User: How does a small protein grip a surface where exposed hydrophobic side chains sit among arginines and a lysine? My target is a Rieske (2Fe-2S) protein from Streptomycetaceae, and the binder is a 63-residue minibinder.

Target sequence: MTDPQWARVAELAEFGRRGKKLVTVGSERIALFAHGGEVFAFQDACVHKDRPLSRGTLLNGRVVCPGHQWAFDLRTGQAEDRAECQPTYPVRVEDGQVWVLVRQPAASASASSASAAPSALPAADLVQE

Starting binder: SWRKYKEYGEDALLFYDDNDNYLAIIREGNKYYIELNYYEDDEFIEVDLEELLEILRKYGVIQ

Folding the sequences together gives this model.
């Protein structure tokens, strides 16, 4: 069960004014940020000292970690003025639903959100060009 | 203790302490907002200038 799977993690309407949420898919803790009509997904544990990005803030296109104020580019995860990059996850927003592509350990595969949408991944994303 | 982090133009100012707490001052038009994440307290509230100063003093951001 090492193949990535799309998991439905939130509705777009659930994002409040500050546009941030913490979600869990299996063992993965994922910080979500809504900005400019898009949603971005990060590993919640900051690469610097494991502090929770979901408790940080979104300023000027950057996620600012609450621990030591490392700032990560919202689109790339690149740490400002650092070599490190915060891990990100692919996101799709369809019909007001937020989906995140997550590789899960085999033991946790059945614990993902009860969604069948990833079954379209192999068929819908197969290149016919 | 708190420290000034970064100003983003004239529209936002963010302070943090050593315990993962933060206070953001956000200006939108003629309105000011505080976003506060202080231990178990999460607040996002509109404030006027006097309320802003009271909160900044209460949480030790200013004297």
């Amino acid at each position: 069960m090492t193949d990535p799977q799309w998991a439905r993690v939130a509705e777009l309407a659930e994002f409040g004014r500050r546009g941030k949420k913490l979600v869990t898919v299996g063992s993965e803790r994922i910080a979500l940020f809504a900005h400019g009509g898009e949603v971005f997904a990060f590993q919640d544990a900051c690469v610097h000292k494991d502090r929770p990005l979901s408790r940080g803030t979104l300023l000027n296109g950057r996620v600012v970690c609450p621990g030591h104020q490392w700032a990560f580019d919202l689109r790339t995860g690149q740490a400002e003025d650092r070599a490190e990059c915060q891990p990100t996850y692919p996101v799709r927003v369809e019909d007001g639903q937020v989906w995140v592509l997550v590789r899960q350990p085999a033991a946790s595969a059945s614990a993902s959100s009860a969604s069948a949408a990833p079954s379209a991944l192999p068929a819908a994303d197969l290149v016919q060009e | 203790s708190w420290r000034k982090y970064k100003e983003y133009g004239e529209d936002a100012l963010l302070f943090y302490d050593d315990n993962d707490n933060y206070l953001a001052i956000i200006r939108e038009g003629n309105k000011y907002y505080i976003e506060l994440n202080y231990y178990e307290d999460d607040e996002f509230i509109e404030v006027d200038l006097e309320e802003l100063l009271e909160i900044l003093r209460k949480y030790g951001v200013i004297q």

Advisor: It has to cover nonpolar surface while leaving the charged groups access to water or polar partners. The starting binder uses a sheet and its loops, packing against the target's L59 and forming salt bridges to its R17, K20 and R51. All structures and binding effects here are computed predictions, and none is measured.

User: What happens with D20→L and I26→L in the binder?

Advisor: The predicted effect is negative. The binder's loop residue D20 forms a salt bridge with the target's R51 and rests against its P66, while strand residue I26 has no stable contact. Leucine cannot pair with arginine, a plausible cost, but the candidate has no reliable pose to inspect.

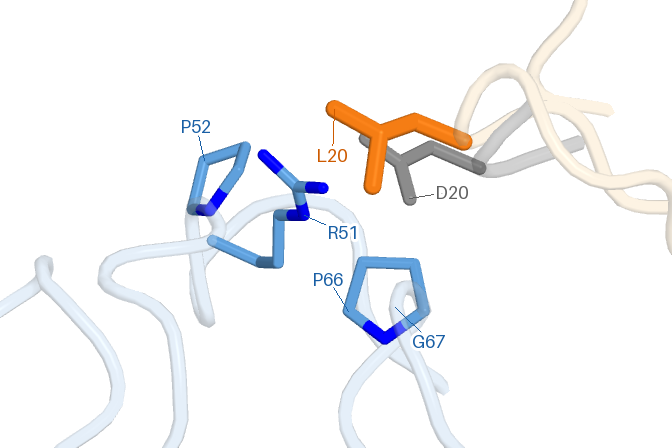
D20→L near the target's R51 and P66, with the old side chain gray, the new one orange and target residues blue. Here and below, any dashes link polar atoms that lie close in one sampled model; the description keeps to bonds found in a majority of the models.

User: And D20→Y, I26→Y and E35→Y?

Advisor: Their predicted effect is negative. Strand residue E35 pairs with the target's K20 and hydrogen-bonds to its T57, so this candidate replaces two salt-bridging acids with bulky neutral rings. Its placement is uncertain, and no single mutation can be blamed.

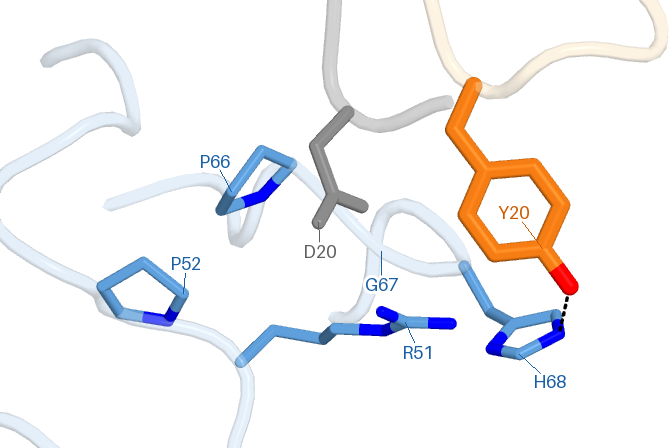
D20→Y beside the target's R51, P66 and H68.

User: What about K6→E with D20→N?

Advisor: The pair has a negative predicted effect. K6, on the first strand, has no regular target contact. Asparagine keeps aspartate's size without its charge, so a weaker attraction to the target's R51 is one possibility. No dependable pose emerges, and the starting binder remains the working design.

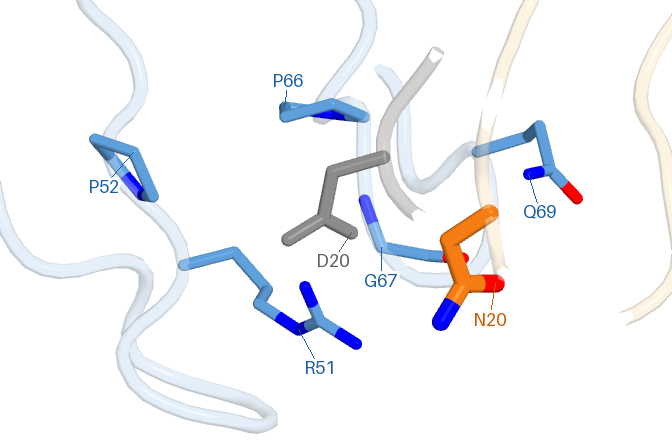
D20→N with the target's R51, P66 and Q69.

User: How does Y8→F fare?

Advisor: The predicted effect is positive, and this becomes the working design. In the binder's loop, tyrosine lies against the target's L59 and N60, whereas phenylalanine lies against L59, R62 and V64. The ring seems well suited to the nonpolar surface formed by leucine, valine and the arginine's carbon chain.

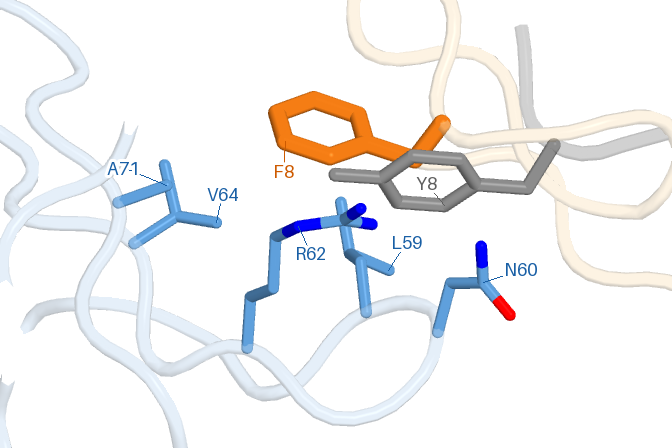
Y8→F among the target's L59, N60, R62 and V64.

User: What do W2→L and D20→E do?

Advisor: They have a positive predicted effect, and both are carried forward. Loop position 2 makes no lasting target contact with either residue. E20 retains the salt bridge to the target's R51 and the contact with P66, and adds packing against R51 and G67. The longer acid may fit better, although the two mutations are not separated.

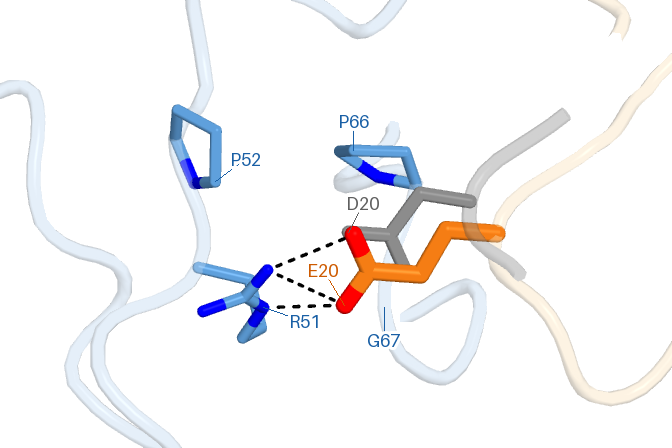
D20→E beside the target's R51, P66 and G67.

User: What if F8→Y restores the hydroxyl?

Advisor: The predicted effect is neutral, so F8 stays. Both rings contact the target's L59, R62 and V64, with a backbone hydrogen bond to N60. Tyrosine also reaches A71 and hydrogen-bonds to the backbone of Q69, without a net gain. Phenylalanine's earlier advantage therefore seems to depend on the surrounding design.

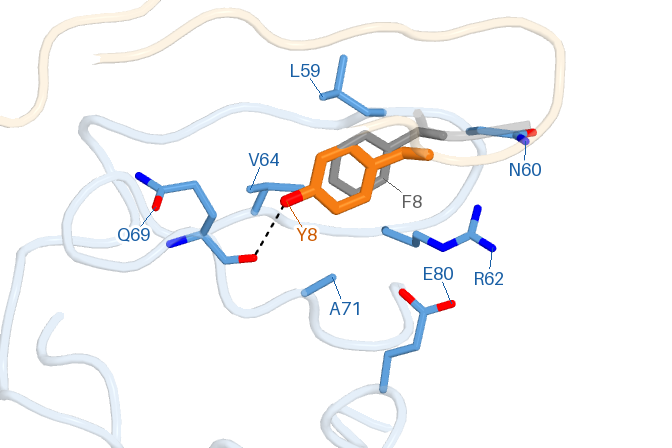
F8→Y with the target's L59, R62, V64, Q69 and A71.

User: And A12→S with F44→Y?

Advisor: Here the predicted effect is positive, and both join the working design. Each adds a hydroxyl to a strand residue. Position 12 still touches the target's L59, and position 44 still lies against its R17 and R18. These unchanged contacts do not explain the gain.

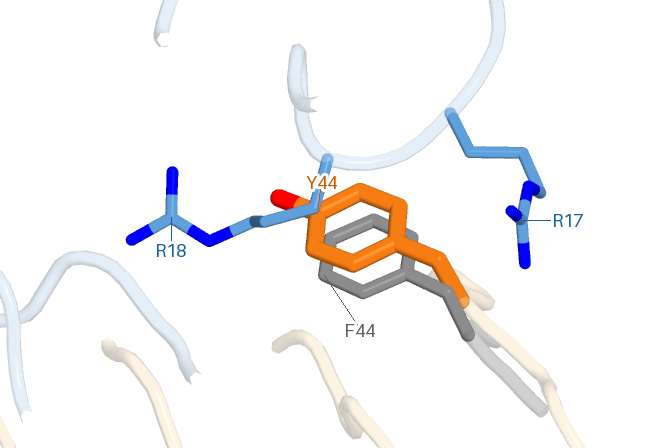
F44→Y against the target's R17 and R18.

User: What comes of F8→L, L14→Y and N37→A?

Advisor: The predicted effect is strongly negative. In the working design, F8 and strand residue L14 both cover the target's L59, while N37, on another strand, hydrogen-bonds to its R55. The candidate reshapes the hydrophobic contact and removes that amide. With no trustworthy pose, the cause stays open.

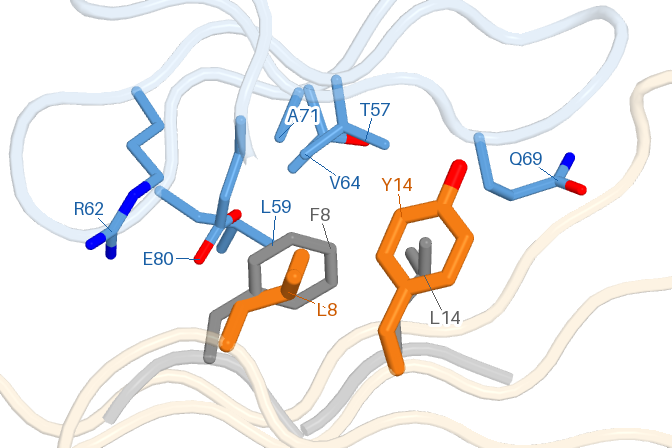
F8→L and L14→Y around the target's T57, L59 and V64.

User: What about N37→A with Y44→F?

Advisor: Their predicted effect is neutral, and neither is kept. Alanine gives up the hydrogen bonds to the target's R55, while F44 contacts its R17 and R18 as tyrosine does. Unless the mutations offset each other, neither the amide nor the hydroxyl is essential. That suggests N37→A alone does not account for the previous loss.

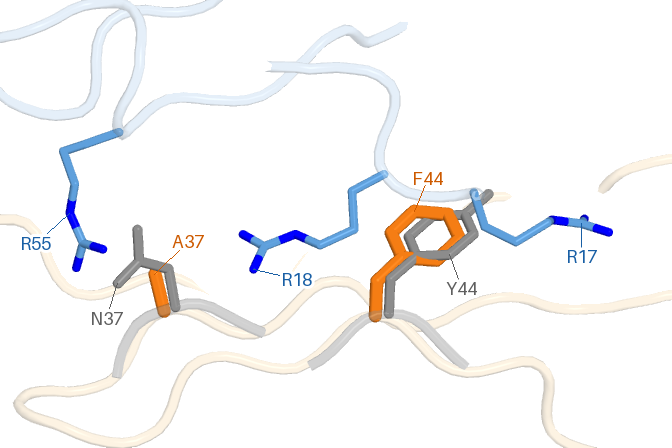
Y44→F and N37→A with the target's R17, R18 and R55.

User: How does Y5→P turn out?

Advisor: It has a strongly negative predicted effect. Y5 has no consistent target contact, but it sits in the binder's first strand. Proline lacks a backbone NH and restricts the chain's angles, so it may disrupt the sheet. The candidate cannot be placed on the target with confidence.

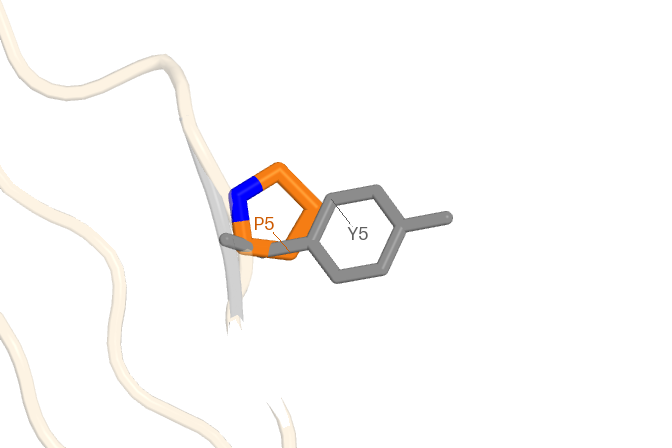
Y5→P, with no target residue close enough to be drawn.

User: And L14→V with E35→D?

Advisor: For this pair the predicted effect is strongly negative. Where L14 presses against the target's L59, valine only grazes T57 and L59, and the binder's A24 loses its L59 contact too. D35 keeps the links to the target's K20 and T57 and adds a salt bridge to its R18. The binder's K6 and Y22 also gain contacts. Thinner coverage of L59 may outweigh these additions.

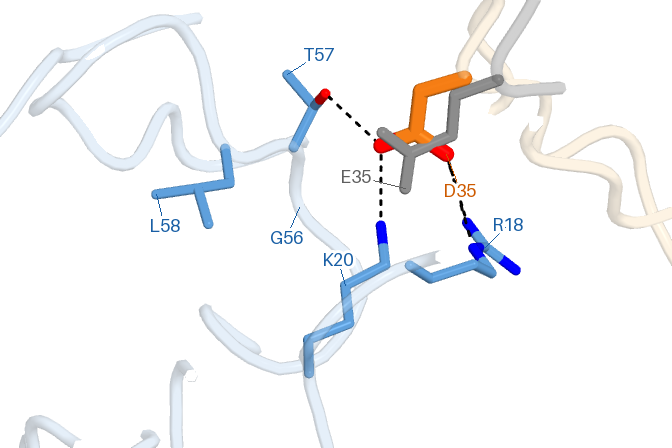
E35→D near the target's R18, K20 and T57.

User: What does S1→G do?

Advisor: The predicted effect is neutral, so S1 stays. Neither residue engages the target steadily from the binder's N-terminus, leaving little interaction to gain or lose.

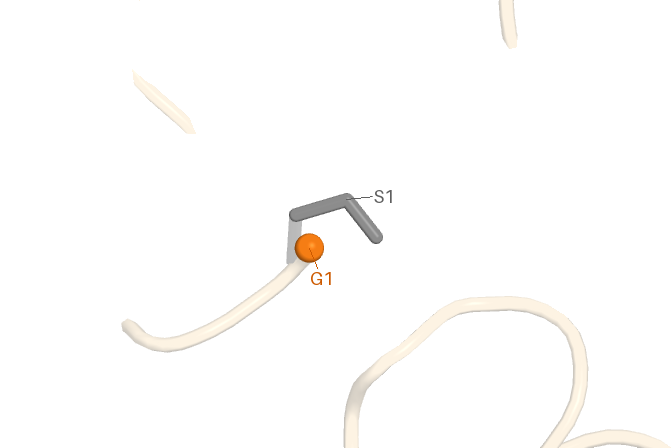
S1→G, with no target residue near enough to show.

User: What happens with L13→W, I25→V and E35→D?

Advisor: The predicted effect is positive, and all three enter the working design. Strand positions 13 and 25 go from no stable contact to just brushing the target's L59, while D35 preserves the bonds to its K20 and T57. The binder's L14 gains packing against the target's Q69, as Y22 does against P66 and A24 against T57. The sheet may sit more snugly, though no mutation earns the credit alone. Since D35 is acceptable here, L14→V becomes the likelier cause of the earlier loss.

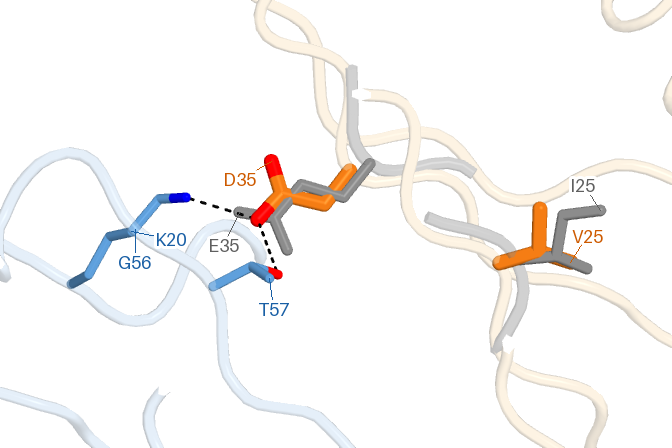
E35→D and I25→V by the target's K20, G56 and T57, with the old binder laid onto the new pose.

User: What about Y16→H, D35→Q and E43→P?

Advisor: Together they have a strongly negative predicted effect. Y16 normally rests on the target's Q69, D35 pairs with its K20, and E43 skims its R18. The candidate shrinks a ring, neutralizes the charge at 35 and puts proline into a strand. Any of these could hurt, and the pose is too uncertain to tell which.

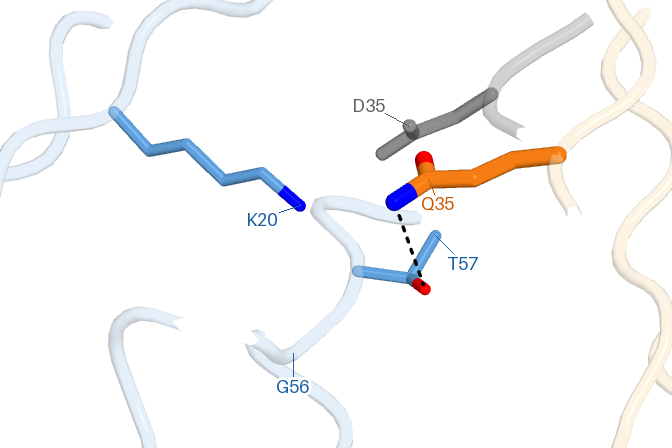
D35→Q near the target's K20, G56 and T57.

User: How do Y22→L and Y44→T fare?

Advisor: The predicted effect is negative. From its strand, Y22 hydrogen-bonds to the target's K20 and the backbone of R55 and G56, while packing against R55, G56, T57 and P66. Leucine keeps most of the packing but loses R55 and the hydrogen bonds. T44 still touches the target's R17 and R18. The missing tyrosine bonds are a likely cost, though the smaller side chain at 44 may contribute.

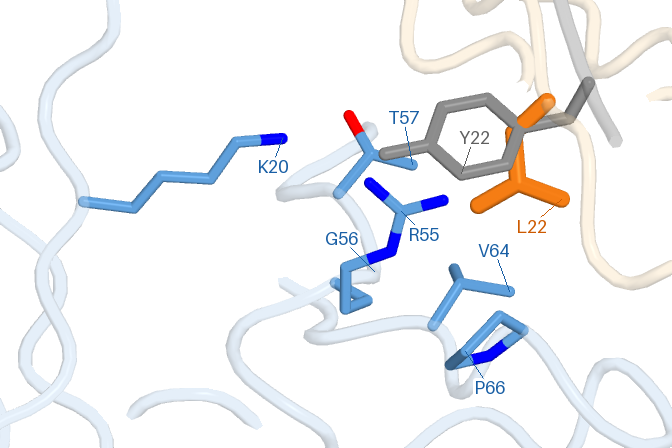
Y22→L among the target's K20, R55, G56, T57 and P66.

User: And Y22→L with D35→S?

Advisor: This combination's predicted effect is strongly negative. L22 retains only the target's G56 and P66, and S35 loses the salt bridge to K20 and scarcely reaches T57. The binder shifts: its A24 leaves the target's T57, its D42 loses a salt bridge to R18, and its Y44 trades R17 for a hydrogen bond to the backbone of L58. Removing both partners of the target's K20 plausibly loosens the whole arrangement.

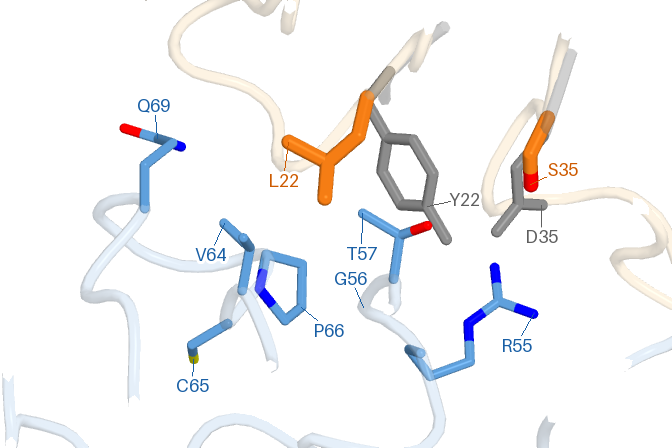
Y22→L and D35→S with the target's R55, G56, T57 and P66.

User: What comes of F8→L, L14→Y and Y32→F?

Advisor: The predicted effect is negative, so the working design stands. L8 keeps the target's L59 and makes backbone hydrogen bonds to N60 and R62, but loses the ring's packing against R62 and V64. Y14 adds the target's T57 and V64 to L59 and Q69, and the binder's K6 also reaches Q69. Strand position 32 has no stable contact either way. A ring at 14 apparently does not compensate for losing one at 8, consistent with the earlier candidate carrying both mutations.

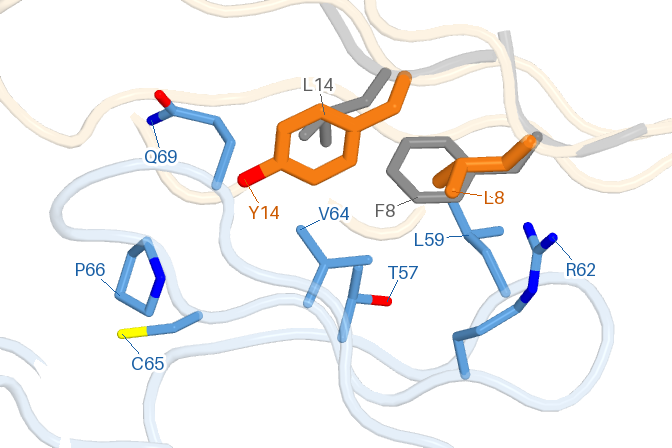
F8→L and L14→Y around the target's L59, R62, V64 and Q69.

User: Which design is best overall, and what does this target want?

Advisor: The best design carries W2→L, Y8→F, A12→S, L13→W, D20→E, I25→V, E35→D and F44→Y. Its predicted effect relative to the start is strongly positive, and its interface is modelled with confidence.

Final binder: SLRKYKEFGEDSWLFYDDNENYLAVIREGNKYYIDLNYYEDDEYIEVDLEELLEILRKYGVIQ

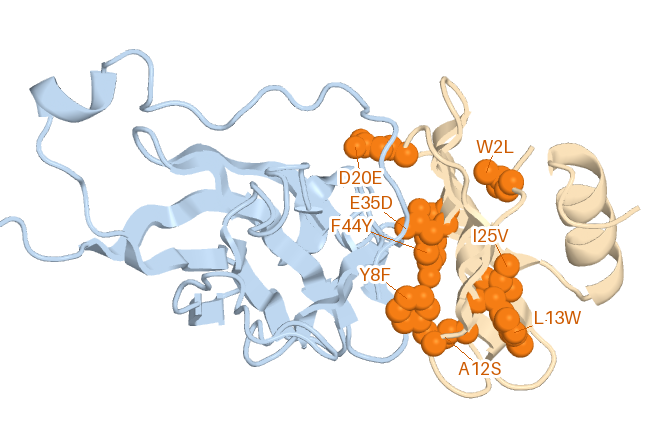
The final complex, with the target pale blue, the binder pale orange and side chains that differ from the start as orange spheres.

The predictions favor close coverage of the target's L59, with an aromatic ring at binder position 8 and leucine at 14, supported by S12, A24 and I26. Beside this patch, the binder's Y16 rests on the target's Q69.

They also favor acids facing the target's positive charges: glutamate at 20 for R51, and aspartate or glutamate at 35 for K20 and neighboring T57. The binder's D42 adds a salt bridge to the target's R18. Tyrosine suits position 22, where it combines packing with hydrogen bonds to the target's K20 and backbone. Either phenylalanine or tyrosine appears to serve at 44, against the target's R17 and R18, while the binder's N37 seems dispensable.

The predictions argue against proline in the strands, neutral residues at 20 or 35, and smaller side chains at 8, 14 or 22. Most of that evidence comes from combined mutations, so the individual preferences remain inferences.